The target is an interleukin family protein from jawed vertebrates (Gnathostomata).

Target sequence: MMKTMGCFSYLLALPFVFAITFSEGRKLRFGVCELSGTSLQEIKTYFDVIRGTVQDQDHVTDTVLLKKILLHNVPALESCCLLRHLLRFYVENVFRHYQATNPLLRRKTSSLSNSFLSVKTTLRQCHDQKKCACGAEANRRLELLREEYEKLDRDTAAIKALGEMDILFNWMEKAKN

Starting minibinder sequence: MSQEKFDEALKEYLEKKEQFLKEKKDILSNSSKSISQKAEDLEMIFPPFLFWYRYFIDSAQED

Every structure and change in binding described here is predicted, not measured.

## Mutant 1: F46L/D58K

In the binder's second helix, F46 has no steady partner, while D58 rests against target L117 and forms a salt bridge with K120. What does F46L/D58K do?

Computed binding drops sharply, and the mutant cannot be placed reliably on the target. A lysine facing target K120 probably turns attraction into repulsion, although F46L may contribute.

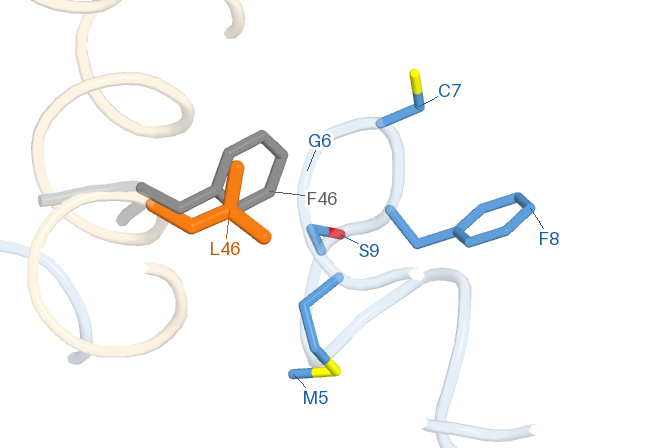
F46L overlaid on the parent's pose near target M5 to S9, with the old side chain gray, the new one orange and target residues blue. Throughout, dashed lines are the polar contacts of just the one model drawn; a bond that most other predictions lack is treated as absent in the text.

## Mutant 2: M44E/Y55R

On the same helix, M44 lies against target P103 and R107, and Y55 against target V91 and R96. How does M44E/Y55R fare?

The pair is expected to hurt badly, and no dependable complex emerges. Both replacements put charges where side chains were packing, which may be costly, and arginine could also repel target R96.

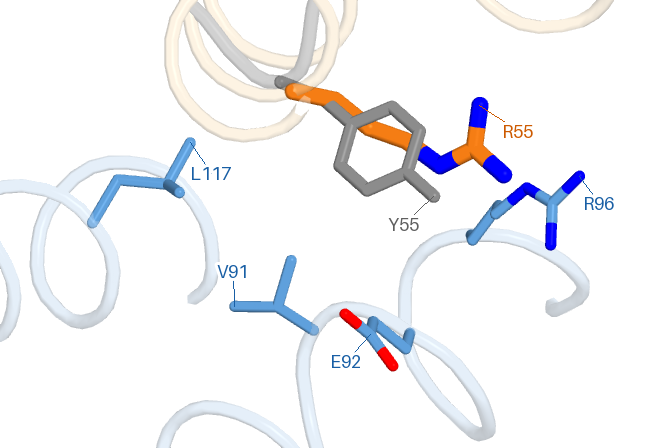
Y55R overlaid on the parent's pose, with target V91, E92, R96 and L117.

## Mutant 3: Q61K/E62K

Near the binder's C-terminus, Q61 hydrogen-bonds to target R124, and E62 pairs with target R88 and K120. What follows from Q61K/E62K?

Computed binding goes far down, leaving the binder's position uncertain. This patch of the target is strongly positive, so it probably repels the added lysines.

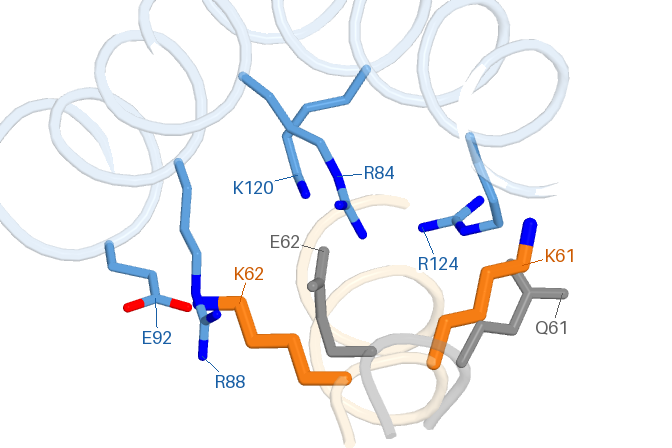
Q61K/E62K overlaid on the parent's pose, with target R84, R88, K120 and R124.

## Mutant 4: E12R/W52Y

Target R96 forms a salt bridge with E12 of the binder's first helix and touches W52 of the second. Does E12R/W52Y help or hurt?

It is expected to hurt greatly, with no trustworthy arrangement of the chains. Charge reversal beside target R96 is a plausible cause, though the smaller ring at binder position 52 cannot be cleared.

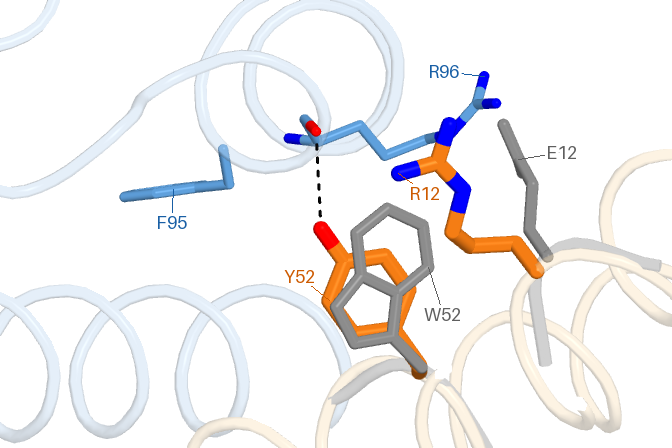
E12R/W52Y beside target F95 and R96.

## Mutant 5: M44P/L50R

Binder M44 contacts target P103 and R107, while binder L50 leans on target N114. What is the effect of M44P/L50R?

Computed binding falls steeply, and the new contacts cannot be read with confidence. Proline lacks the backbone hydrogen that helices use, so it may distort the second helix; the new arginine may also suit this positive surface poorly.

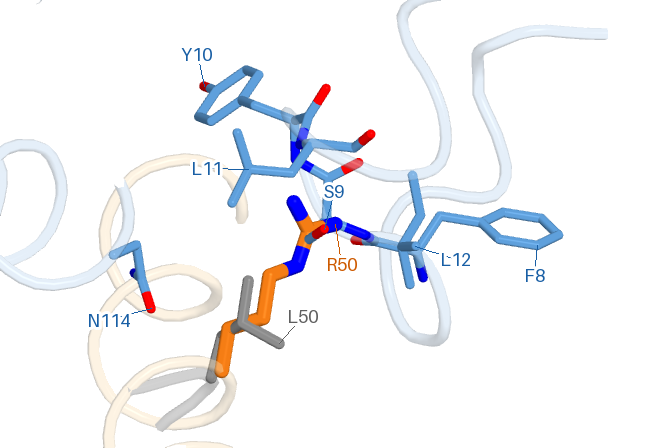
L50R overlaid on the parent's pose, with target F8 to L12 and N114.

## Mutant 6: A9L/Y55F

A9, in the binder's first helix, makes no lasting target contact, and binder Y55 sits on target V91 and R96. What happens with A9L/Y55F?

Computed binding goes up, and this mutant becomes the parent sequence. L9 grazes target R96, while F55 keeps tyrosine's partners and adds target E92. Binder E43 and P47 gain contacts with target R107, although binder K5 now lies near the like-charged target R96. Losing the hydroxyl may let the ring settle better, but the leucine could share the credit.

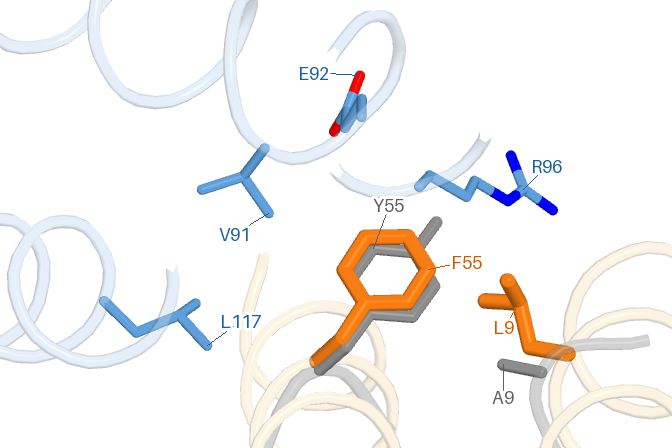
A9L/Y55F with target V91, E92, R96 and L117.

## Mutant 7: F51G/Q61R

Midway along the second helix, F51 nestles among target V91, F95, R96, S113 and L117, with a backbone hydrogen bond to N114. Binder Q61 has one to target R124. Where does F51G/Q61R lead?

To a large fall in computed binding, with no settled pose. Glycine presumably empties the space the ring filled, and arginine may repel target R124.

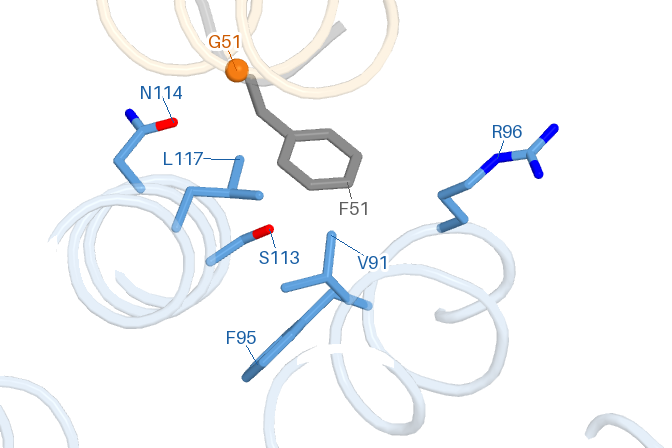
F51G among target V91, F95, R96, S113, N114 and L117.

## Mutant 8: E23F/L50V

In the parent sequence, first-helix E23 forms a salt bridge with target R106, and binder L50 touches target N114. What does E23F/L50V change?

Computed binding stays about level, so the parent sequence is kept. F23 finds no steady partner, V50 only brushes target N114, and binder E43 loses its backbone hydrogen bond to target R107. These contacts appear to be dispensable.

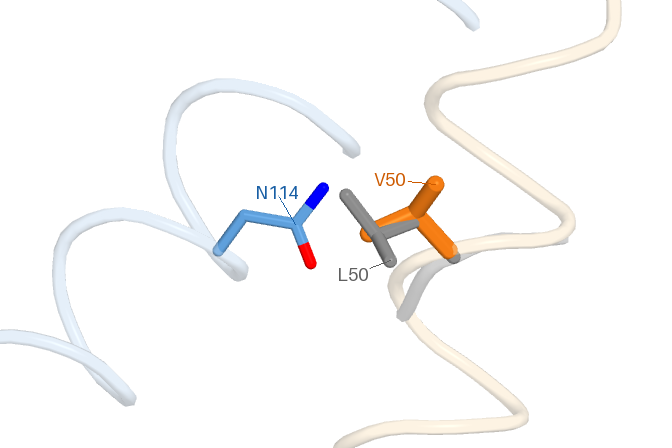
L50V next to target N114.

## Mutant 9: F51Y/D58V

Binder F51 occupies the site around target F95, while binder D58 touches target L117 and pairs with K120 and R124. How does F51Y/D58V compare?

Computed binding goes down a long way. Y51 keeps most of the packing and hydrogen-bonds to the backbone of target V91 and R96. V58 still touches target L117 but forms no salt bridges, and binder E62 loses its bridge to target R124. The lost charge pairs likely matter, though burying a hydroxyl may cost something too.

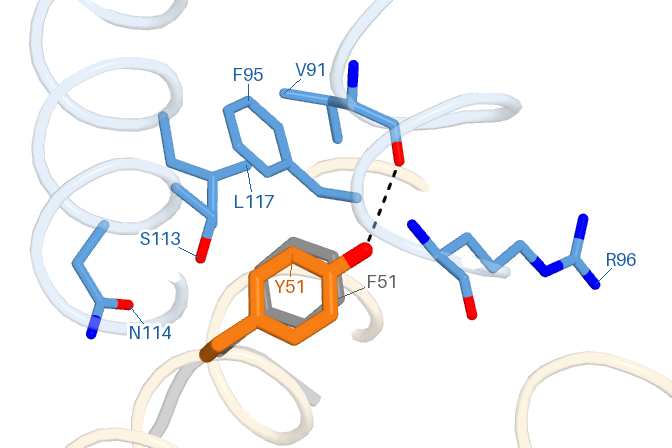
F51Y with target V91, F95, R96 and L117.

## Mutant 10: P48T/W52F

In the second helix, P48 rests on target R106 and S110, and W52 on target R96. What comes of P48T/W52F?

There is little change in computed binding, and neither replacement is kept. T48 hydrogen-bonds to target S110, and F52 still lies against target R96, suggesting that a smaller ring can serve. Added packing by binder E12 and P47 may offset the contacts binder E62 loses with target R88.

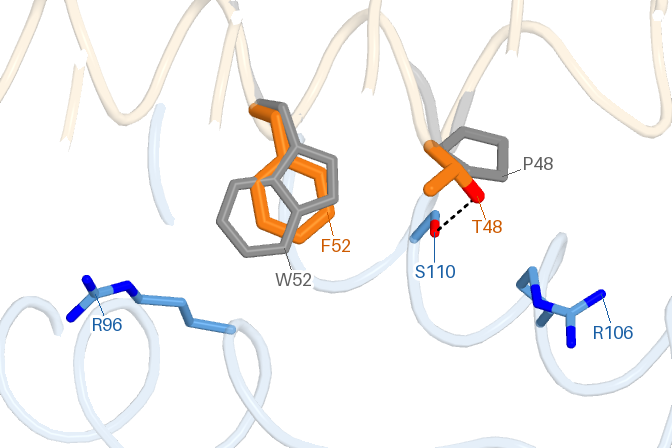
P48T/W52F with target R96, R106 and S110.

## Mutant 11: E12L/F51L

Binder E12 pairs with target R96, which also borders the ring of binder F51. What if both become leucine, in E12L/F51L?

This is expected to hurt severely, and the binder has no reliable placement. Leucine cannot keep the salt bridge and may fill the ring's space poorly; the two effects cannot be separated.

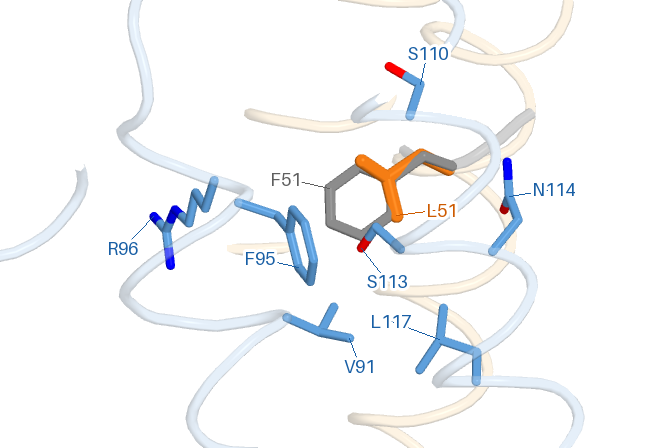
F51L amid target V91, F95, R96, S110, S113 and L117.

## Mutant 12: F51Y/E62T

Binder F51 packs against target V91, F95 and their neighbours, and binder E62 reaches target R84, R88, K120 and R124. Which way does F51Y/E62T go?

Computed binding goes down, though less than with F51Y/D58V. Y51 again bonds to the backbone of target V91 and R96, while T62 holds on to nothing. Since both mutants carry tyrosine, the comparison suggests that D58V costs more than E62T.

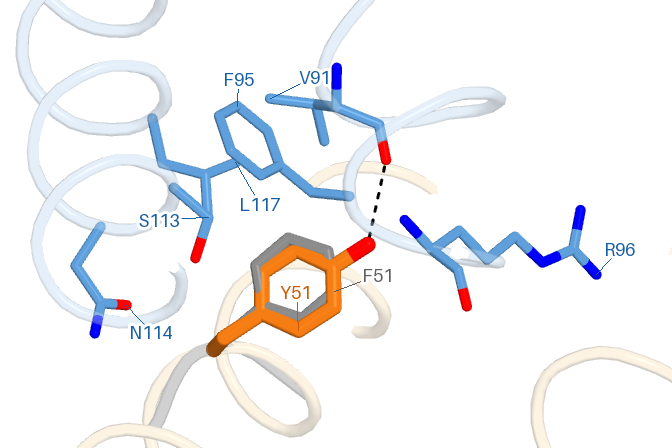
F51Y surrounded by target V91, F95, R96, S113 and N114.

## Mutant 13: E43R/F51M

Second-helix E43 holds target R107 by a salt bridge and a backbone hydrogen bond, while binder F51 fills the site beside target F95. What is the result of E43R/F51M?

Computed binding is roughly unchanged, and the parent sequence stays. R43 scarcely reaches target R107, and M51 lies against target F95, S110 and S113, keeping the bond to N114. Binder F55, D58 and S59 gain contacts with target R88, as binder E8 and E23 lose salt bridges. Flexible, nonpolar methionine seems able to stand in for the ring, perhaps helped by these shifts.

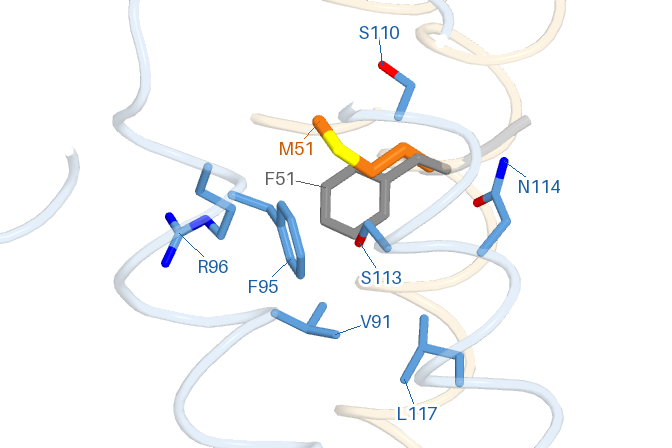
F51M with target F95, S110, S113 and N114.

## Mutant 14: P47G/F55V

Binder P47 touches target R107 and makes a backbone hydrogen bond to N114, and binder F55 covers target V91, E92 and R96. How does P47G/F55V turn out?

Computed binding plunges, and no convincing complex forms. Valine is probably too short to replace the ring, and glycine may loosen the second helix.

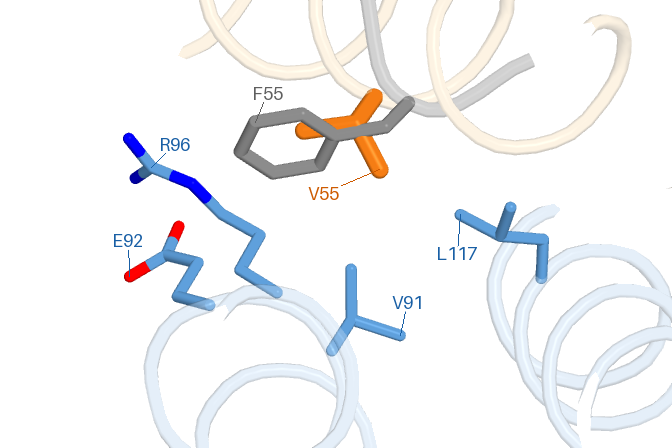
F55V facing target V91, E92, R96 and L117.

## Mutant 15: I45E/D58T

Second-helix I45 only skims target R106, whereas binder D58 engages target L117, K120 and R124. What should we expect from I45E/D58T?

A large drop in computed binding follows, with the pose left in doubt. Every mutant that removes D58 has fared badly, which points to its charge, although each also carries another replacement.

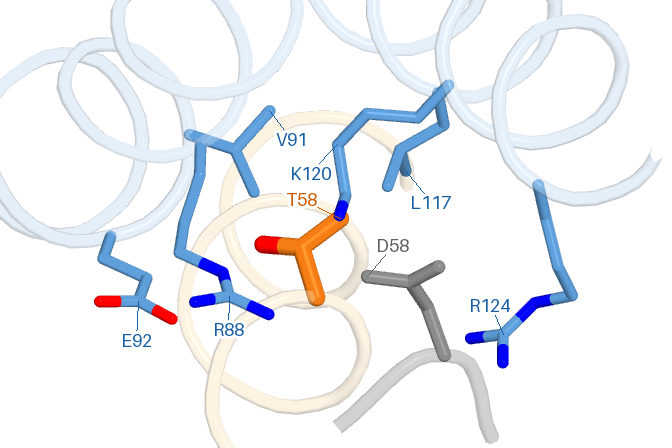
D58T overlaid on the parent's pose, with target R88, L117, K120 and R124.

## Mutant 16: E43D/P48A

Binder E43 pairs with target R107, and binder P48 meets target R106 and S110. What does E43D/P48A bring?

It is expected to help, and both replacements enter the parent sequence. D43 keeps the salt bridge and backbone hydrogen bond to target R107, and A48 touches target R106. Binder P47 picks up target S110, while binder E8 loses its bridge to target R96. The contacts do not clearly explain the gain; alanine may simply suit the helix better than proline.

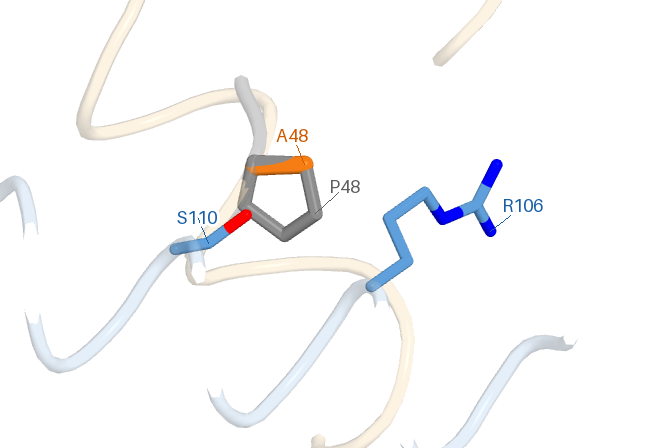
P48A beside target R106 and S110.

## Mutant 17: P47N/A60I

Binder P47 now lies against target R107 and S110, with its backbone hydrogen bond to N114. A60, late in the same binder helix, has no steady contact. How does P47N/A60I do?

Computed binding rises, and the pair is carried forward. N47 keeps only the bond to target N114, and I60 finds no partner. Binder R54 gains a hydrogen bond to target N114, and binder M44 trades target L104 for R106, while binder D43 lets go of target R107. Removing proline may relax the helix, but a role for I60 cannot be excluded.

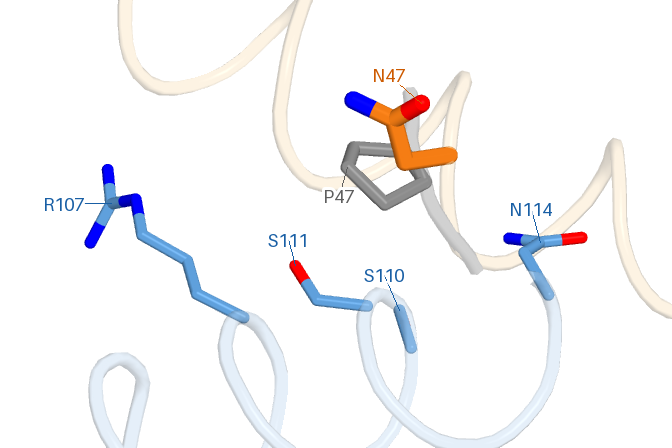
P47N with target R107, S110, S111 and N114.

## What the predictions favor

The best design overall carries A9L/E43D/P47N/P48A/Y55F/A60I. Its computed binding is far above that of the start, and its interface is predicted with confidence.

Final sequence: MSQEKFDELLKEYLEKKEQFLKEKKDILSNSSKSISQKAEDLDMIFNAFLFWYRFFIDSIQED

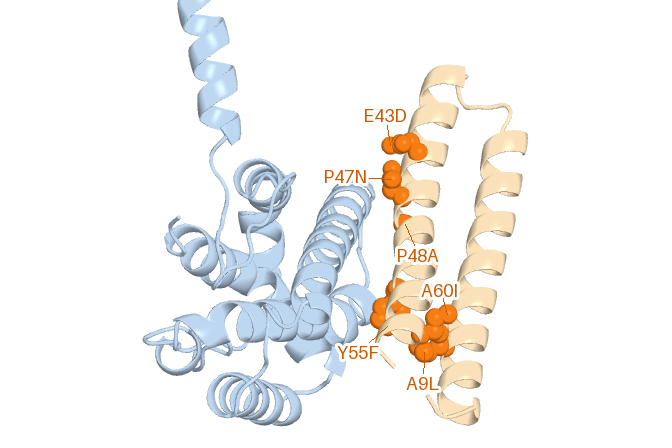
The final complex, with the target pale blue, the binder pale orange and side chains that differ from the start as orange spheres.

The predictions favor a helix with a nonpolar centre and acidic flanks, matched to an arginine-rich target surface. Because replacements come in pairs, the role of each position is an inference.

At the centre, binder position 51 needs a large nonpolar side chain against target F95 and S113: phenylalanine, or possibly methionine. Position 55 favors phenylalanine over target V91, E92 and R96, and position 52 accepts tryptophan or phenylalanine. Binder M44 adds packing near target P103, and binder R54, never varied, hydrogen-bonds to target N114 and S118.

The binder acids to keep are E12, facing target R96, and D58 and E62, facing the target cluster of R84, R88, K120 and R124. Those at binder positions 23 and 43 appear less important, and asparagine and alanine are favored at 47 and 48 in place of the prolines.

On the binder, the predictions argue against neutralizing or reversing the key acids, putting glycine, leucine or tyrosine at 51, making 55 small or charged, and introducing glycine or proline into the contacting helix.